Substitutions in a minibinder against Legionella chemotaxis protein CheX

Target sequence: MSIVNTPEIWLNAATDAMNDFVGMGLGEENAAVSIMEYSKIEDPKQLFSSYLILSCEDHQVEIGLHANTENMKRITQKMLALTPEEMVDKEQTSDALNEAINIISGGIKSRLNEHIYGGIMLGLPRFSHSIEAARNREFLLQYVTIGDLSMGISVQTLA

Starting binder sequence: NAIYRLKLRARMILKFAEFGFDFDAYSLEEIRELLEEVDEEDDGDEELEELKEAVIKRFFGNSQ

This is the structural model for those sequences.
């Protein structure tokens, strides 16, 4: 099916789901959203990532959410309803990013599920201390700033 | 720590529900799984019990 083989459709759905996450989930509903060129990751070795595989028919797409240390801390604080002065530890941070990718992936499913035979099934989130860009697969990355948060959202086809 | 992860998920479910009963970030299956996990891990945390009750009321209240 041509829809499932078009990475841009998955990326657009992911970007829309991320906007909902930031607005509804993080309380930034009035934040300005700006889309940046997807190749502008400042230092990929300083990013934390969570990945989740969406499966449908014979197709798999891996969604990634990426943040630097400061944005990761802020996302975690917002999800836990903590102030900027309150500390978070590594387990809280990894769980927050894993839950964020689960939320975004659910939003992708809700947008695309009825257009895909058999629907979409979510895998489990997987936290990583680095970007895991596959060298032999299409990898699309879009960097989005919403309010004071900057995050990367990525799509790569696995099959 | 399962307790704080369960509290986190319950909070997020309720935040998204504020925009409508049928919003799609979390499926009903996922919400049922949360409630089962809370029952398995519950060791008297007051906030988790409050969140559990709020989730039940929001999504299953008219079945009681």

All structures and changes in binding described here were computed, and none was checked by experiment.

1. M12I + F19W was predicted to be deleterious relative to the starting design, which served as the first baseline. In the binder's first helix, Met12 had rested against target Gly25, Met79 and Ile103, and Phe19 against target Met24. The variant could not be placed reliably on the target. A branched isoleucine or a bulky tryptophan may have fitted poorly, but their effects could not be separated.

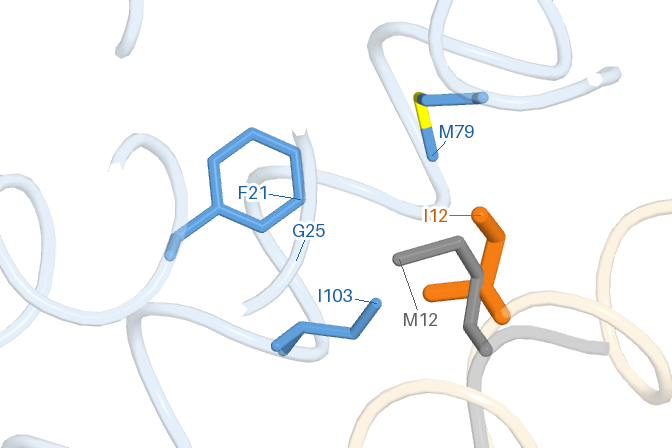
M12I beside target Phe21, Gly25, Met79 and Ile103, with the old side chain in gray, the new one in orange and target residues in blue. These views use one predicted model apiece and draw its polar contacts as dashes; only those that persist from model to model count as bonds in the text.

2. Predicted binding was reduced by L8P + F16L. Both positions lay in the first helix, where Leu8 had met target Met79, Leu80, Asp95 and Glu99, and Phe16 had covered target Met24, Gly25 and Ile103. No dependable model of the complex emerged. Proline lacks the backbone NH that a helix needs, and leucine offers less surface than phenylalanine, so either could have been responsible.

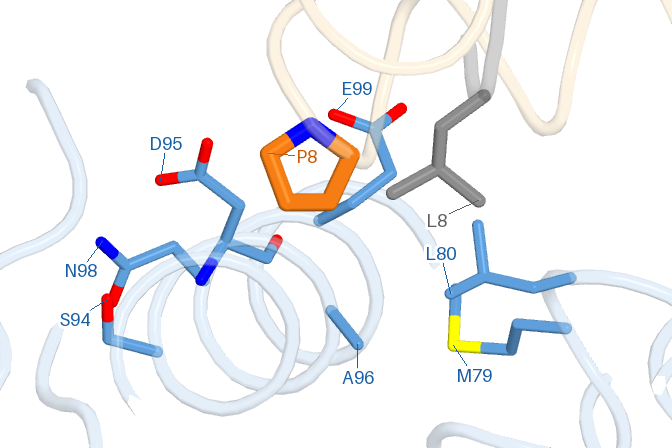
L8P, overlaid on the baseline's pose, near target Met79, Leu80, Asp95 and Glu99.

3. R5Y + E30T was predicted to diminish binding. Arg5 in the first helix had only grazed target Asp95, and Glu30 in the second had only grazed target Asn102, yet the variant's position on the target was uncertain. Such faint contacts did not explain the result.

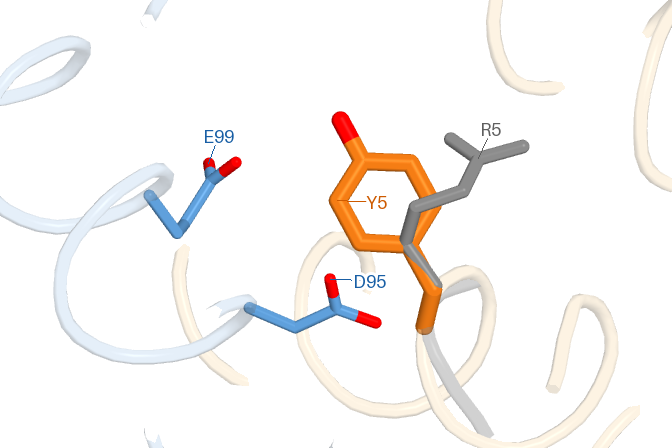
R5Y, superimposed on the baseline's pose, with target Asp95 and Glu99.

4. M12Q on its own was predicted to be deleterious. Glutamine is close to methionine in size but ends in a polar amide, and the variant had no well-defined binding mode. Since Met12 had lain among target Gly25, Met79 and Ile103, a likely reason was that this nonpolar patch offered an amide few hydrogen-bonding partners to replace water.

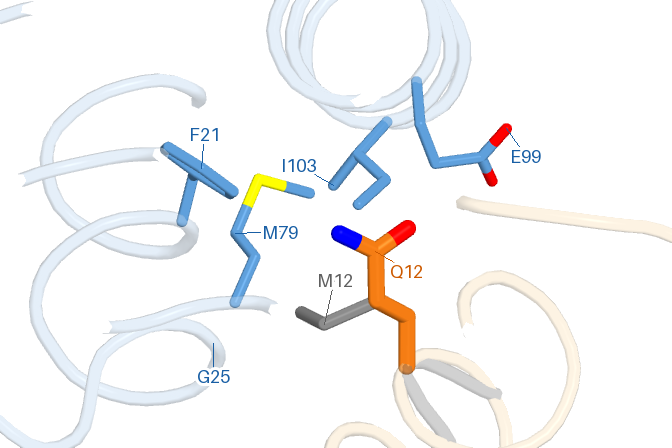
M12Q, overlaid on the baseline's pose, among target Phe21, Gly25, Met79, Glu99 and Ile103.

5. With L8Y + A25M, predicted binding was reduced. Both substitutions enlarged side chains already touching the target: Leu8 beside target Met79 and Leu80, and Ala25, in the loop after the first helix, against target Ile103. Crowding at either site was plausible, although the modelled complex was too uncertain to show it.

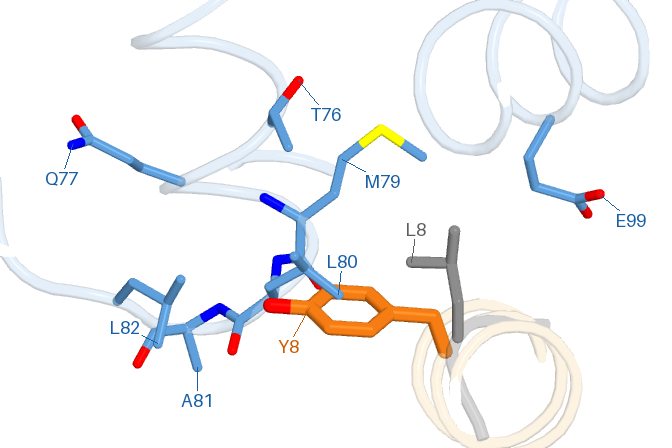
L8Y, superimposed on the baseline's pose, near target Thr76, Met79, Leu80 and Glu99.

6. L8Y + K15Q was predicted to diminish binding. Lys15, in the first helix, had donated a hydrogen bond to the backbone of target Gly25, and no trustworthy placement was found to show whether glutamine could do the same. Tyr8 was shared with the previous variant, suggesting a poor fit for the ring, but it was never tested alone.

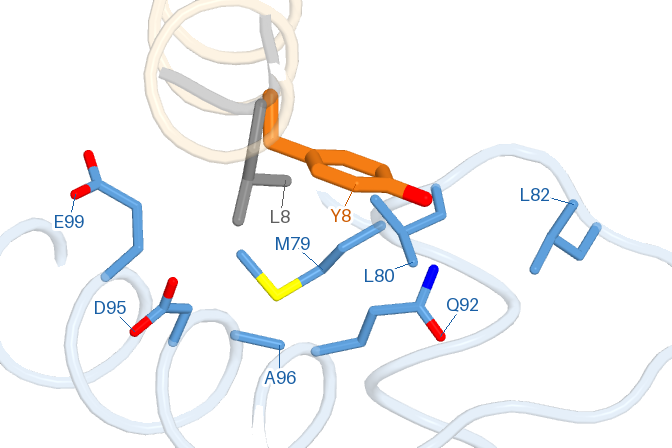
L8Y, overlaid on the baseline's pose, near target Met79, Leu80, Gln92, Asp95 and Glu99.

7. F23H + A25P was predicted to be strongly beneficial. In the binder's loop, Phe23 had made no lasting contact, whereas His23 lay against target Arg111. Pro25 kept alanine's contact with target Ile103 and added target Gly106. Nearby, binder Phe21 reached target Asp20, while binder Tyr26 lost its packing against target Glu99. Proline may have stiffened the loop while filling the space over a glycine, and histidine may have suited the polar surroundings of an arginine. The pair was carried forward as the new baseline.

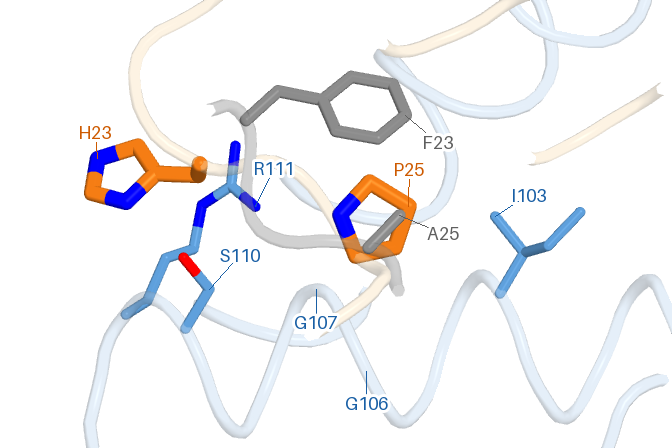
A25P and F23H facing target Ile103, Gly106, Gly107, Ser110 and Arg111.

8. Predicted binding was greatly reduced by K15H alone. The baseline's hydrogen bond from Lys15 to the backbone of target Gly25 gave way to a complex that could not be modelled reliably. A rigid imidazole may have been unable to present a donor at the required angle, or may have crowded the target's backbone.

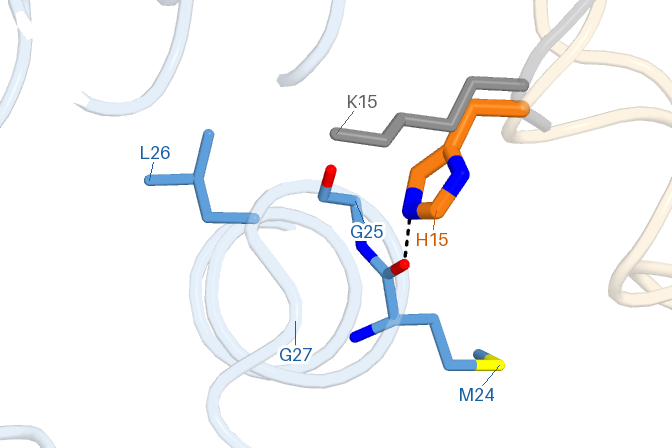
K15H next to target Met24, Gly25, Leu26 and Gly27.

9. N1S + H23A was predicted to be deleterious. Ser1, at the binder's N-terminus, brushed target Glu91 as asparagine had, and also brushed target Asp95. Ala23 still met target Arg111. Binder Asp24 gained a backbone hydrogen bond with target Ser110, but binder Phe21 left target Asp20. A methyl group probably covered the arginine less well than a ring, though the contacts did not settle which substitution mattered.

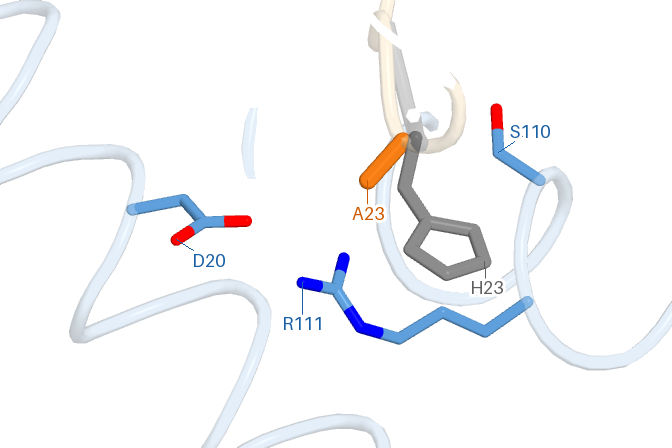
H23A with target Asp20, Ser110 and Arg111.

10. F16I + F21W was predicted to diminish binding. Phe16 had spanned target Met24, Gly25 and Ile103, but Ile16 reached only Ile103. In the binder's loop, Trp21 touched target Asp20 and Met24 just as phenylalanine had. The reduced coverage at position 16 was the more visible explanation, since a flat ring can lie across the shallow surface left by a glycine.

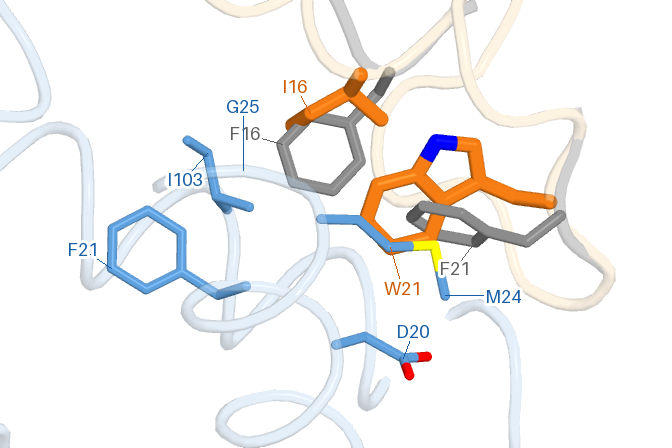
F16I and F21W near target Asp20, Phe21, Met24, Gly25 and Ile103.

11. Predicted binding was essentially unchanged by K15N + D24L. Asn15 preserved the hydrogen bond to the backbone of target Gly25 and also nestled against that residue, so a positive charge was apparently not required there. In the loop, Leu24 gave up aspartate's faint contact with target Ser110. Binder Leu8 traded target Glu99 for Ala96, binder Arg11 gained target Leu80 and Ala81, and binder Phe21 lost target Asp20 and Met24. These shifts may have cancelled, and the baseline was retained.

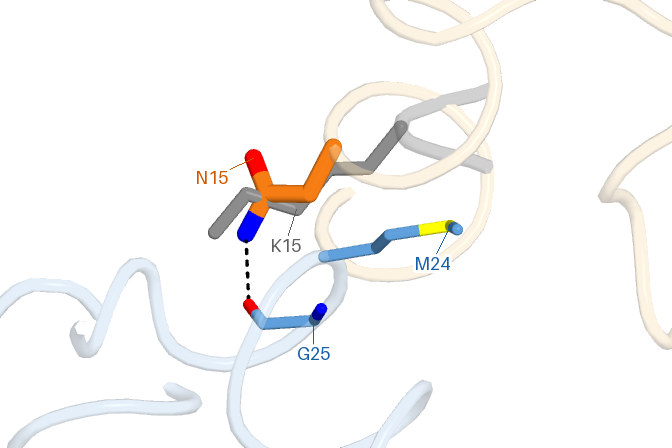
K15N beside target Met24 and Gly25.

12. F21A was predicted to boost binding. In the binder's loop, Phe21 had touched target Asp20 and Met24, while Ala21 touched only Met24. A smaller contact surface was therefore preferred, perhaps because a large nonpolar ring had shielded the aspartate from water or hindered the loop from settling. This single substitution joined the baseline.

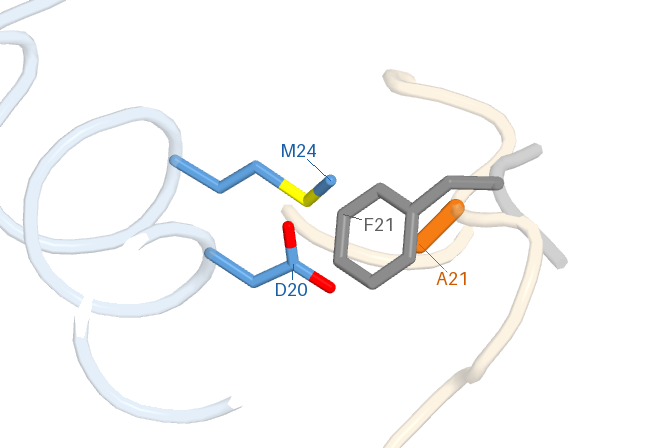
Binder substitution F21A with target Asp20 and Met24.

13. R5E + M12Q was predicted to be strongly deleterious. Arg5 had been in marginal contact with target Asp95, and Met12 had rested on target Met79 and Ile103. The variant yielded no credible arrangement with the target. Gln12 had already been unfavorable alone, and Glu5 may have added repulsion from the acidic target surface.

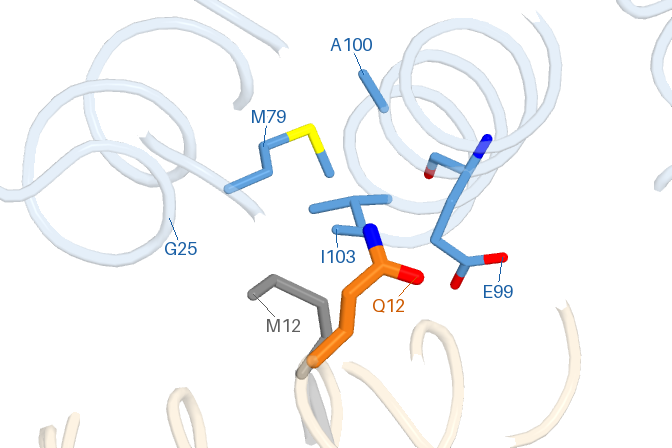
M12Q, superimposed on the baseline's pose, among target Gly25, Met79, Glu99, Ala100 and Ile103.

14. Predicted binding was improved by Y4F + D24F. Early in the first helix, Tyr4 had only skimmed target Asp95, whereas Phe4 settled against target Leu80, Gln92 and Asp95. Losing the hydroxyl may have let the ring sit closer. Phe24 lightly touched target Gly106 as well as Ser110, and binder Glu30 gained a hydrogen bond to target Asn102. Both substitutions entered the baseline, with their separate contributions unresolved.

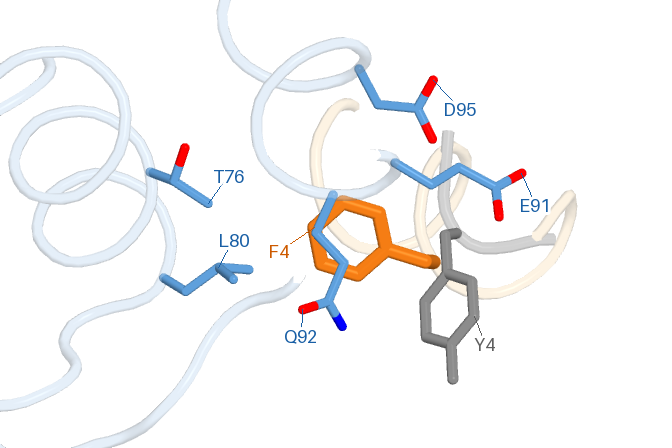
Y4F near target Thr76, Leu80, Glu91, Gln92 and Asp95.

15. D43N was predicted to be neutral. Neither aspartate nor asparagine at this binder loop position made a persistent contact with the target, so removing the charge presumably had little to act on. The baseline kept Asp43.

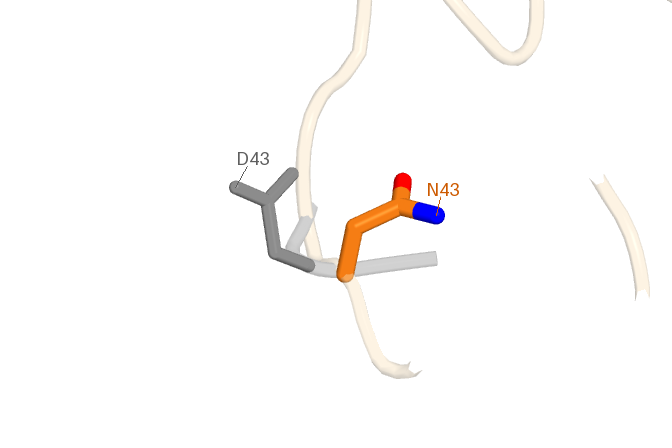
D43N, with no target residue close enough to be drawn.

16. R5K + F16G was predicted to diminish binding sharply. Lys5 met target Asp95 more fully than arginine had, but Gly16 kept only a trace of contact with target Met24, where Phe16 had covered target Asp20, Met24, Gly25 and Ile103. Binder Phe19 gained target Gly23 and binder Pro25 gained target Met24, while binder Ala21 left Met24 and the bond from binder Glu30 to target Asn102 disappeared. Removing the ring probably hollowed out the interface, and glycine may also have loosened the helix.

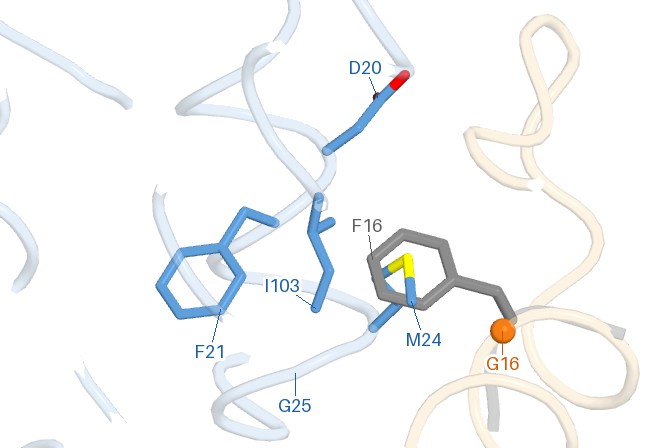
F16G facing target Asp20, Phe21, Met24, Gly25 and Ile103.

17. Predicted binding was reduced by R5Y + F24D. Tyr5 lay against target Glu99 and hydrogen-bonded to it, in place of arginine's slight contact with target Asp95. Restoring Asp24 left only a light touch on target Ser110, and binder Glu30 again lost its bond to target Asn102. The new tyrosine contacts evidently did not offset the losses, which may have included arginine's attraction to the acidic surface.

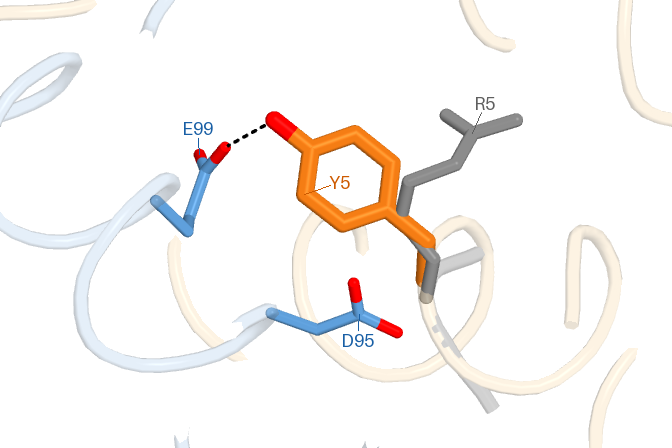
R5Y with target Asp95 and Glu99.

18. R11T + F19A was predicted to be beneficial. In the first helix, Thr11 sat firmly against target Leu80, which Arg11 had only grazed. Ala19 kept phenylalanine's contact with target Met24 but not with Glu29. Binder Lys15 gained hydrogen bonds to the backbones of target Lys78 and Met79, and binder Phe16 reached target Phe21. Trimming the side chains may have let the helix seat more closely. Both substitutions were adopted into the baseline.

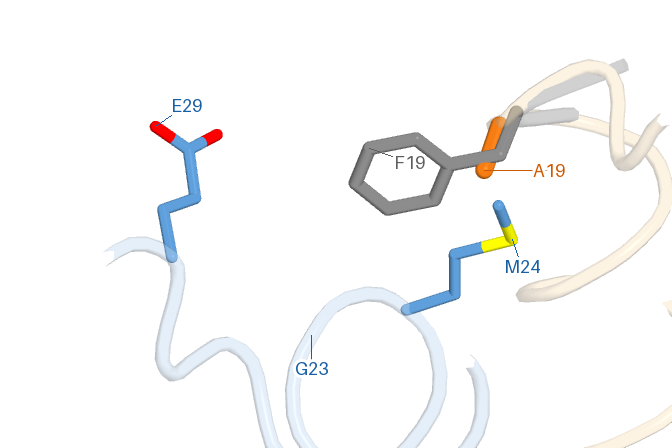
F19A near target Gly23, Met24 and Glu29.

19. With I3V, predicted binding was effectively unchanged. This position in the first helix had no stable contact with the target before or after the loss of a methylene group, and the baseline kept Ile3.

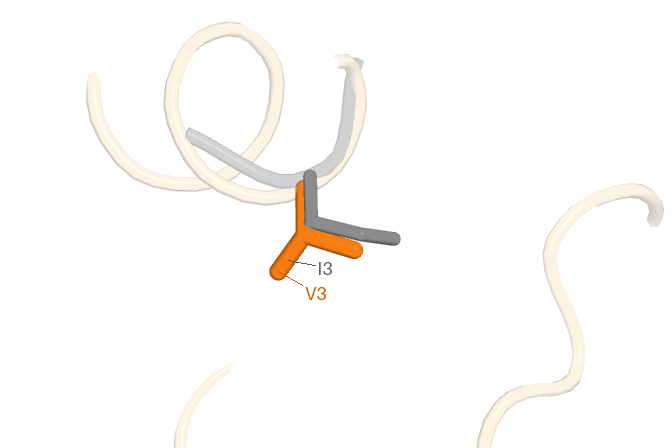
I3V, with no target residue within drawing range.

The best design overall was variant 18, carrying Y4F + R11T + F19A + F21A + F23H + D24F + A25P. Its predicted binding was greatly improved over the start, and its interface was modelled with confidence.

Final binder sequence: NAIFRLKLRATMILKFAEAGADHFPYSLEEIRELLEEVDEEDDGDEELEELKEAVIKRFFGNSQ

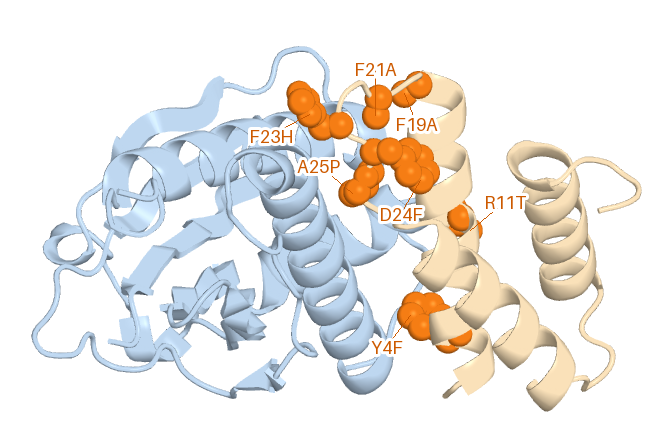
The whole final complex, with the target in pale blue, the binder in pale orange and side chains that differ from the start as orange spheres.

The predictions favored a nonpolar face on the binder's first helix: Phe4 and Leu8 near target Leu80, Met12 between target Met79 and Ile103, and the Phe16 ring over target Met24, Gly25 and Ile103. They also favored a hydrogen-bond donor at position 15 able to reach the backbone of target Gly25, as lysine and asparagine did. In the loop, they favored His23 against target Arg111 together with Pro25 over target Ile103 and Gly106, and possibly Phe24. Compact side chains were preferred at positions 11, 19 and 21, although only Ala21 was tested alone.

Polar contacts completed the modelled interface. Binder Arg9 formed a salt bridge and Tyr26 a hydrogen bond with target Glu99, binder Glu30 bonded to target Asn102, and the backbone of binder Asn1 bonded to target Glu91. Their individual worth was not established.

The clearest choices to avoid were glutamine at position 12 and histidine at position 15. On the evidence of paired substitutions, the predictions also disfavored smaller residues at 16, proline or tyrosine at 8, and replacing Arg5. Conservative changes at positions 3 and 43, which did not engage the target, offered no predicted gain.